Minibinder design against a CheX-like domain protein

The starting design is a 63-residue minibinder whose β-sheet lies against a chemotaxis phosphatase CheX-like domain-containing protein from Acidobacteriota. All structures and binding effects described here are computed, not measured.

Target sequence: MTAGAAVAGRSRQEQWLPILELAVQEVFTIMLGTSLSLVSRAENVGPIEFTAIVGLAGSLRGILTFGCGGESATQIAAHMLNDEIALPESQVWDALGEICNMIAGNFKNKLTGLDGLCLLSVPSVVTGQAYRFHSLAGGDCLELVLKFREAPIVVRLDLHD

Starting design: PEVSDLNQPGVYEIDEILINIFPEDPSGLDLIVHVIYDGDIYEYNLEDGKEAVEEFLEEIENQ

Modelled complex:
Amino acid sequence: MTAGAAVAGRSRQEQWLPILELAVQEVFTIMLGTSLSLVSRAENVGPIEFTAIVGLAGSLRGILTFGCGGESATQIAAHMLNDEIALPESQVWDALGEICNMIAGNFKNKLTGLDGLCLLSVPSVVTGQAYRFHSLAGGDCLELVLKFREAPIVVRLDLHD
Amino acid sequence: PEVSDLNQPGVYEIDEILINIFPEDPSGLDLIVHVIYDGDIYEYNLEDGKEAVEEFLEEIENQ
């Protein structure tokens, strides 16, 4: 009964992807005062250079990742820290972790029908290319590619089944 | 940090390996361990992070 909109025959992807997008949009509105646009399938949006990672446990199990380019990372951090231009790298990394943490928290709080609590890890931030999740069992992947100003952000949710 | 100290939630770094440990449920009896290495994230469901890292290192050596 709790497989989301199984009564309507909708997959988890169809049910939860709009919720994930809303969660992301709300965080960017609250923290950065901006909205994001979806990237069309054909649009080339540039590289992802930073990835923030939050683990999920309990009623949801898997990972949520937030990826962006270096310029976007600096802009996000500057806005959250209220104007600094030459931020230390550690403060940029902290800001990305916090954004990812806020997205994960907002997403989980929007889901109804979860059986129990959903726990979040402390965020990790790494540099480099997008990361692939290796789980012991197959699972669902939800992915949003959005445009923050002129550059991509990628939010990905890999769930354990 | 030493591998023997990977028995509680937190983020740890050993060489090029990043390890994120967090509770599986509110009881905290079991842990989920994410090992982040070389562009991949591996998940282990073990009683402590030491076992997870040891298992991960064995998997790398056998590849």

Residues belong to the binder unless marked as the target's. Strand 4 pairs with the target, with backbone hydrogen bonds from G39 and I41 to the target's R132 and H134. I36 and I41 cover a hydrophobic patch around the target's I53 and Y131, while F22 lies over the target's G55 to A57. N20 hydrogen-bonds to the target's S121, S124 and V122 backbone, and E24 and E43 form salt bridges with the target's R61. Each variant is compared with the parent sequence, the best design up to that point.

The first variant changes N to S at position 20, E to Q at 24 and E to K at 43, and appears strongly detrimental to predicted binding. No reliable complex emerges. Serine may be too short for N20's hydrogen bonds, and both salt bridges to the target's R61 lose their acid, with lysine likely to repel the arginine.

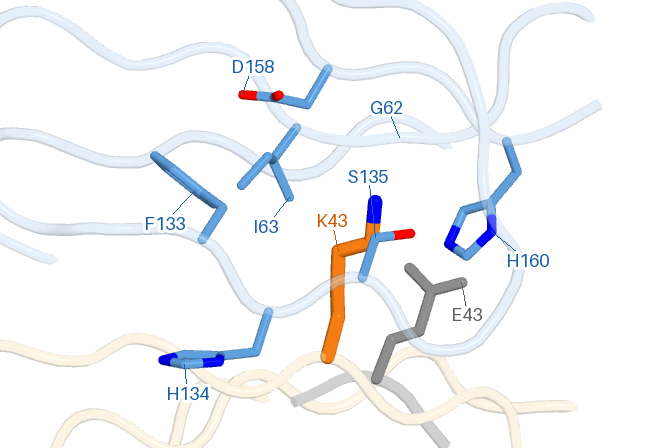
E to K at position 43 near the target's F133 and H160, with the old side chain gray, the new one orange and target residues blue. The close-ups each come from a single predicted structure, whose polar contacts are dashed; some don't hold up in repeat predictions, and the text doesn't count them.

The modeling suggests that N to E at position 20, F to L at 22 and I to F at 36 greatly loosen binding. The binder's placement is uncertain, so explanations rest on the parent. Glutamate's side chain cannot donate a hydrogen bond as asparagine's does, leucine lacks F22's flat face, and phenylalanine may crowd the target's I53 and Y131.

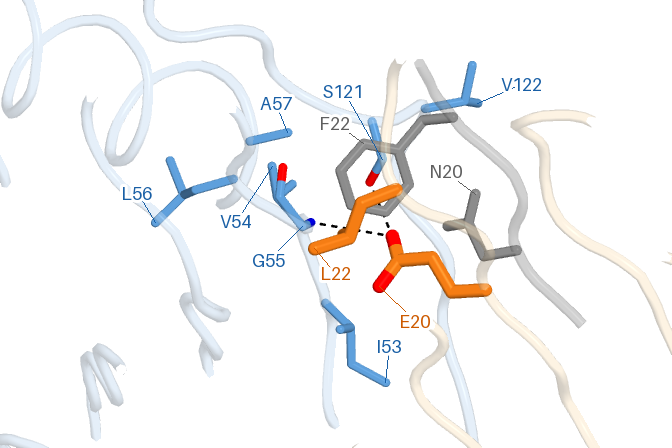
F to L at position 22 and N to E at 20, with the target's G55, A57, S121 and V122.

Next come E to R at position 13, P to E at 26 and V to A at 53: a probable large improvement. Loop residue P26 only grazes the target's L117 and L119, whereas E26 rests against that L117, presumably through its aliphatic stem. R13 newly brushes the target's W93, and helix position 53 stays off the interface. These modest changes do not fully explain the gain or single out a mutation. All three enter the parent sequence.

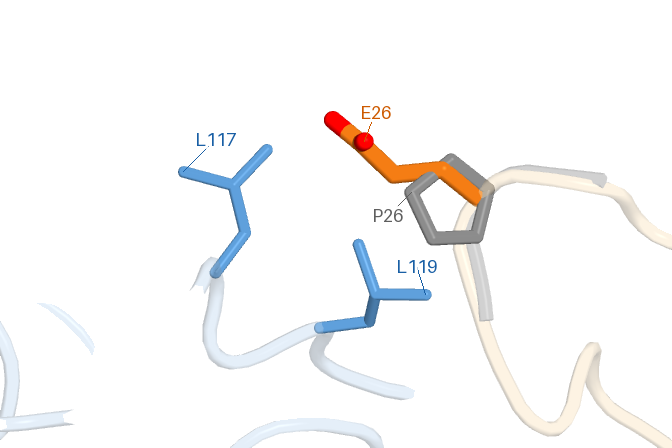
P to E at position 26 beside the target's L117 and L119.

Changing L to I at position 18, F to H at 22 and E to D at 43 appears very harmful to predicted binding, leaving no convincing pose. L18 is peripheral. Histidine puts a polar ring on the target's G55 and A57, and aspartate, although still acidic, may fall short of the target's R61 and H160.

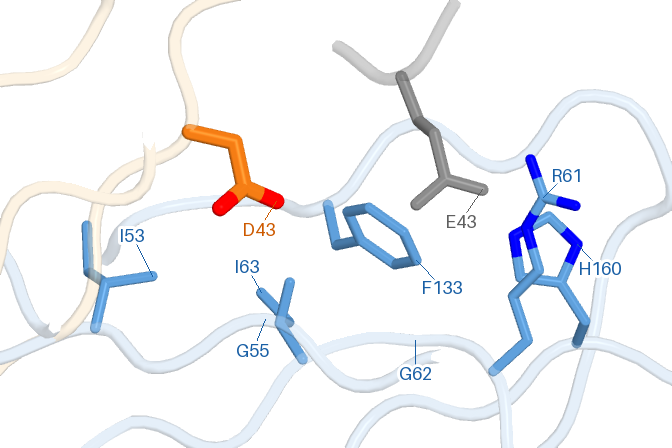
E to D at position 43, overlaid on the parent pose, with the target's R61, F133 and H160.

With V to W at position 11, E to K at 26 and Y to M at 42, the model suggests much weaker binding and finds no settled complex. Tryptophan may be too bulky for V11's place against the target's V122 and S124. Lysine reverses the charge beside the target's L117, and methionine removes the ring resting on the target's H134.

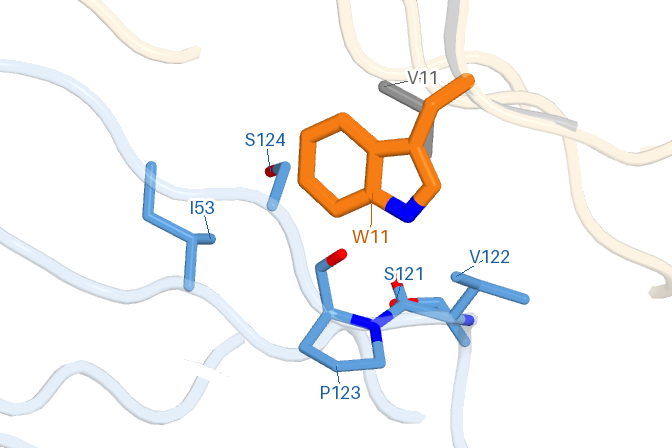
V to W at position 11, overlaid on the parent pose, with the target's V122 and S124.

Another variant combines V to L at position 11, N to Y at 20, E to L at 24 and Y to T at 42: a probable major impairment. It has no dependable pose. Leucine at 24 cannot form a salt bridge with the target's R61, tyrosine is probably oversized for N20's polar site, and threonine offers the target's H134 less surface.

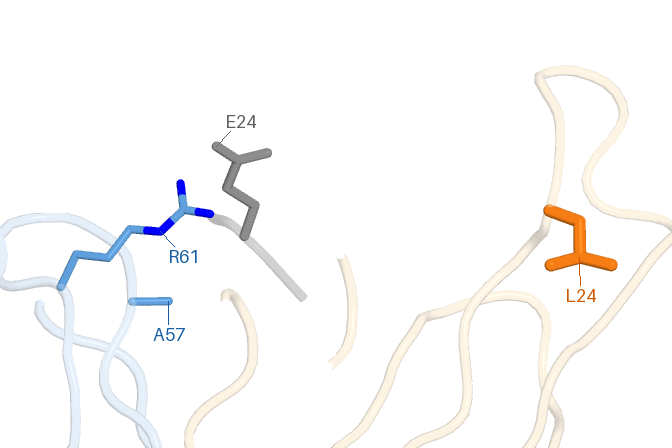
E to L at position 24, overlaid on the parent pose, with the target's A57 and R61.

Mutating E to D at position 24, I to A at 32, D to S at 40 and Y to N at 42 appears to cost much of the predicted binding. D24 keeps the salt bridge to the target's R61, and S40 and N42 still contact the target's H134. A32, however, loses isoleucine's hold on the target's A57 and R61, and E43's hydrogen bond to the target's H160 disappears. New contacts from H34 and I41 to the target's I63 apparently do not compensate.

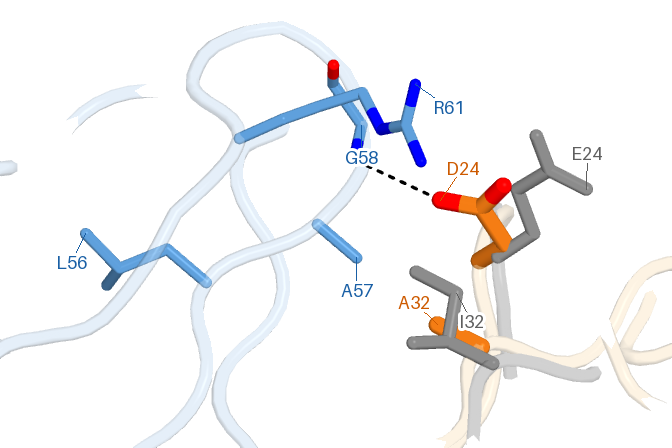
E to D at position 24 and I to A at 32, with the target's A57, G58 and R61.

The prediction for N to K at position 20, D to Q at 25, G to A at 39 and D to A at 40 is far looser binding, without a trustworthy pose. Lysine is a poor mimic of N20's compact amide. Alanine at 40 cannot hydrogen-bond to the target's H134 through its side chain, and at 39 it may strain the turn that pairs with the target's R132.

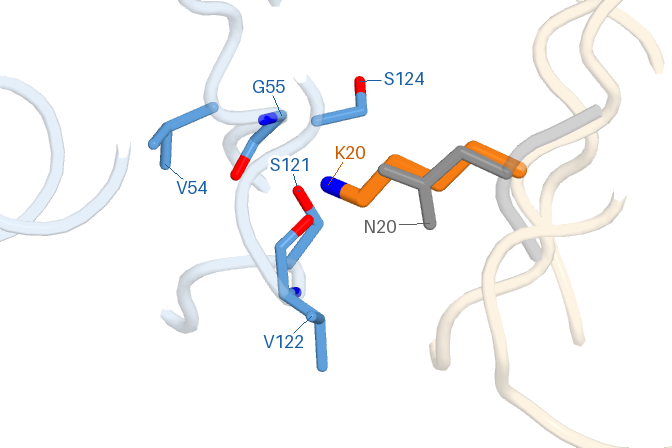
N to K at position 20, overlaid on the parent pose, with the target's S121, V122 and S124.

For S to D at position 27, L to E at 29 and D to E at 40, the result is a probable wash. Neither of the first two loop positions engages the target before or after. E40 repeats D40's hydrogen bond and packing with the target's H134, suggesting room for a longer side chain. The parent sequence is unchanged.

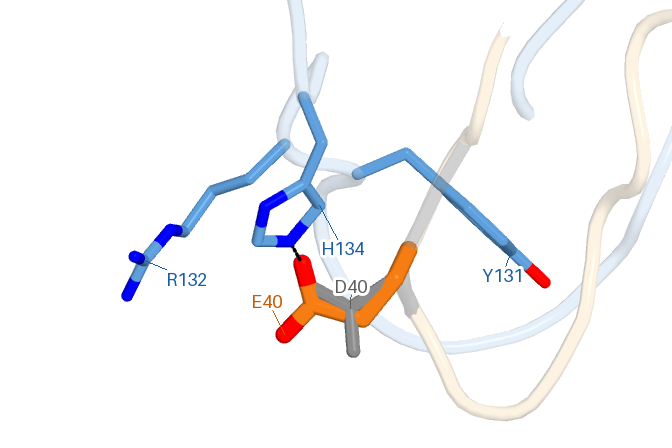
D to E at position 40 with the target's Y131, R132 and H134.

The combination of N to T at position 20, E to V at 26 and D to Y at 40 appears severely detrimental to predicted binding. The binder shifts. T20 loses asparagine's hydrogen bonds, and Y40 meets the target's A137 instead of H134. V26 still touches the target's L117, but E24 and I32 both let go of the target's R61. One reading is that N20 helps hold the sheet in register.

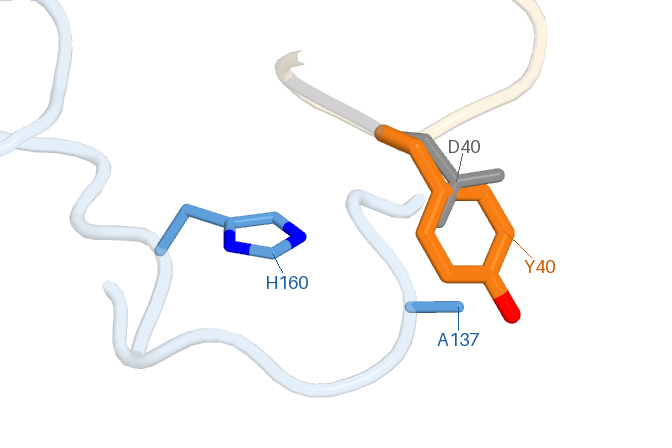
D to Y at position 40, with the parent overlaid on the new pose, near the target's A137 and H160.

The modeled complex suggests that S to D at position 27, L to E at 29, L to F at 31 and D to Y at 40 tighten binding. Y40 trades aspartate's hydrogen bond for packing against the target's R132 and H134, both good partners for an aromatic ring. H34 and I41 also gain contact with the target's I63. The mutations at 27 and 29 already featured in a neutral variant, and F31 makes no lasting target contact, so Y40 is a plausible but unproven cause. All four join the parent sequence.

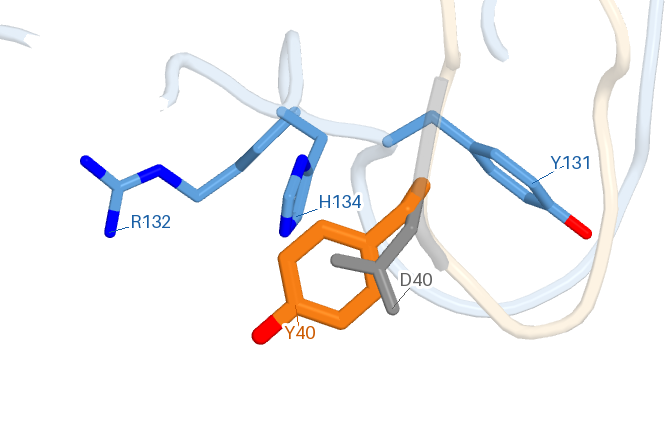
D to Y at position 40 with the target's Y131, R132 and H134.

Then come V to Y at position 11, N to I at 20 and Y to S at 42: a probable steep loss. Y11 moves from the target's V122 to its S124, and nonpolar I20 gives up the hydrogen bonds to those residues. S42 scarcely reaches the target's H134, and I36 comes off the target's I53, suggesting that the disturbance spreads across the sheet.

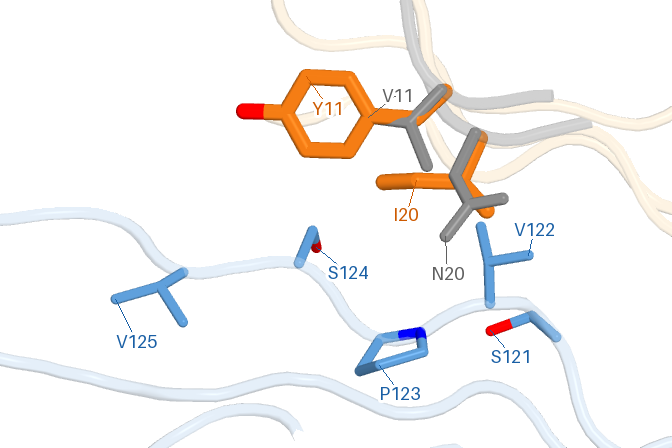
N to I at position 20 and V to Y at 11, with the target's S121 to V125.

Swapping V to M at position 11, F to L at 22 and Y to F at 42 appears highly unfavorable for predicted binding, with no reliable placement. All three swaps are chemically mild, so shape may matter more than hydrophobicity alone. The target's G55 and A57 offer a shallow surface that probably suits a flat ring better than branched leucine.

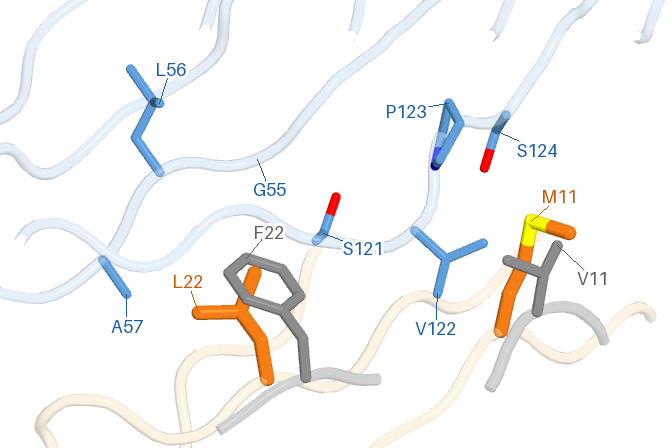
F to L at position 22 and V to M at 11, with the target's G55, A57 and V122.

The model suggests that N to R at position 20, F to L at 22, E to Q at 24 and D to N at 38 sharply weaken binding, and the pose is unresolved. D38 only skims the target's Y131. The likelier causes are a long cation in N20's site, the missing ring at 22 and the lost charge facing the target's R61.

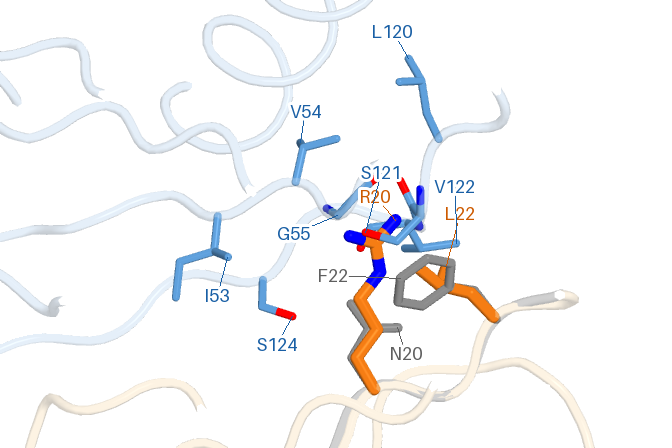
N to R at position 20 and F to L at 22, overlaid on the parent pose, with the target's G55, S121 and V122.

A further variant has F to E at position 22, I to K at 32 and I to V at 41: a probable serious impairment. No credible complex forms. Charges replace nonpolar side chains that cover the target's A57, with lysine next to the target's R61. Valine may also underfill I41's site among the target's I53, I63, Y131 and F133.

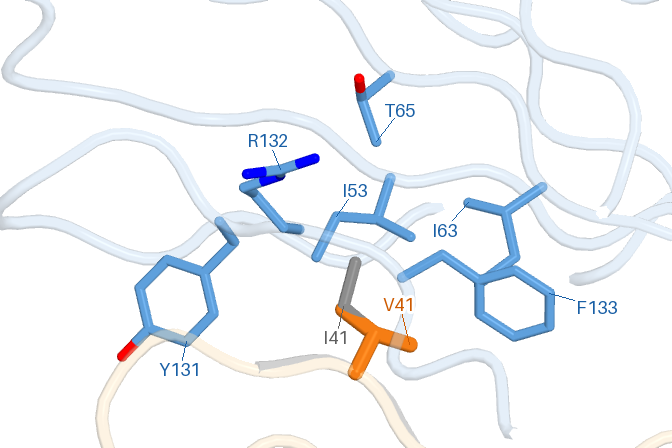
I to V at position 41, overlaid on the parent pose, with the target's I53, I63, Y131 and F133.

Together, F to H at position 22, D to I at 25, E to M at 26 and Y to D at 40 appear markedly detrimental to predicted binding. H22 occupies phenylalanine's site and I25 reaches the target's A57, but M26 leaves the target's L117, and E24 loses its bonds to the target's G58 and R61. The loop seems to have rearranged. D40 regains its hydrogen bond to the target's H134 but lacks tyrosine's packing on the target's R132.

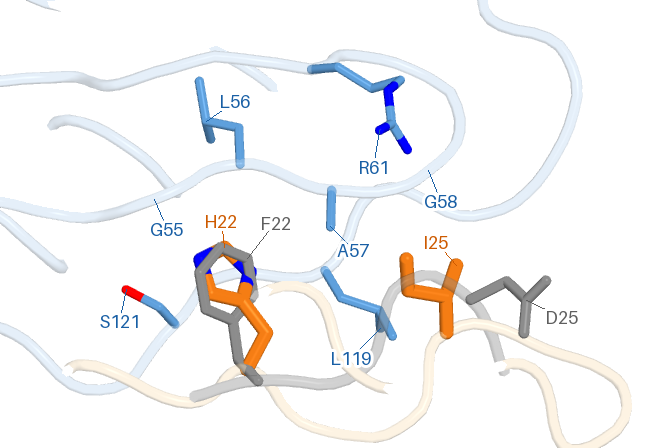
F to H at position 22 and D to I at 25, with the target's G55 to G58 and R61.

For Y to F at position 37, I to T at 41 and E to A at 43, modeling points to much looser binding and no clear pose. Y37 lies at the margin of the interface. Threonine brings a hydroxyl into I41's hydrophobic site, and alanine cannot reproduce E43's bonds to the target's R61 and H160.

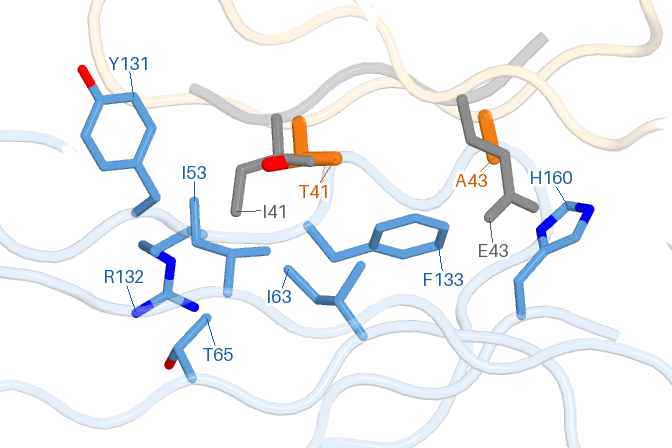
I to T at position 41 and E to A at 43, with the target's I53, I63, F133 and H160.

Combining L to V at position 18, N to E at 20, E to A at 26 and E to N at 43 gives a probable large impairment, again without a dependable complex. The shorter residues at 18 and 26 may miss the target's S124 and L117. E20 lacks the amide donor, and N43 has no charge to offer the target's R61.

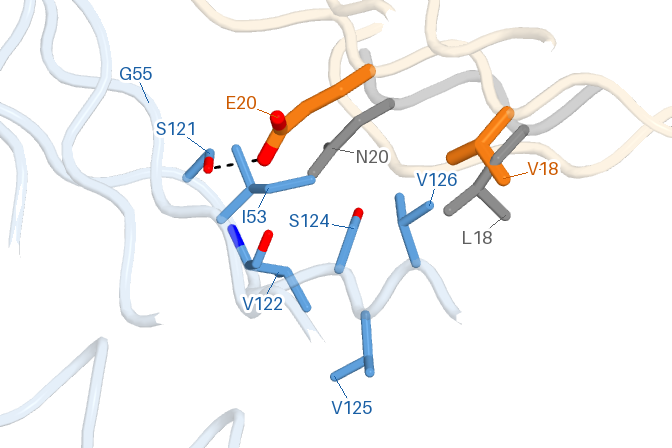
N to E at position 20 and L to V at 18, with the target's S121, V122 and S124.

The best design overall carries R13, E26, D27, E29, F31, Y40 and A53. It is predicted to bind far better than the start, with a confidently modeled interface.

Final design: PEVSDLNQPGVYRIDEILINIFPEDEDGEDFIVHVIYDGYIYEYNLEDGKEAAEEFLEEIENQ

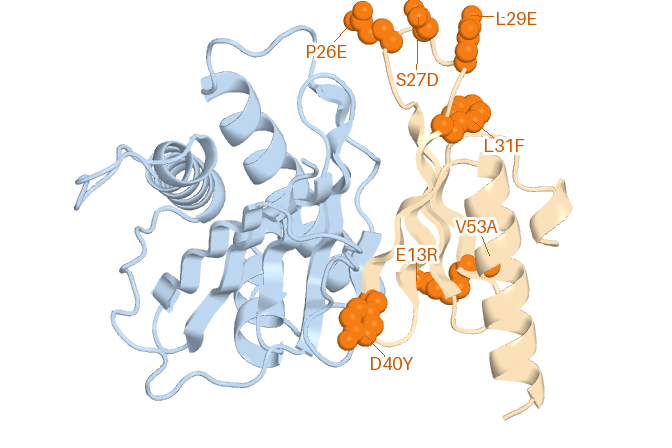
The final complex, with the target pale blue, the binder pale orange and side chains that differ from the start as orange spheres.

The predictions favor a sheet that pairs with the target's R132 and H134 through G39 and I41, with I36 and I41 covering the target's I53 and Y131. They favor flat, nonpolar F22 over the target's G55 and A57, with I32 alongside, a compact amide at 20 for the target's V122 backbone and neighboring serines, and small V11 nearby. The target's R61 is best met by acids at 24 and 43, both glutamate in the best design. Tyrosines at 40 and 42 and glutamate at 26 supply packing at the edges.

Room for change lies mainly off the interface, at 27, 29, 31 and 53, and at position 40, where aspartate, glutamate and tyrosine all occur in well-predicted designs. The predictions argue against replacing N20 or F22, removing the charges facing the target's R61, enlarging V11, or making I32, I41 or Y42 smaller or more polar. Because every variant combines several mutations, these preferences for individual positions remain inferences.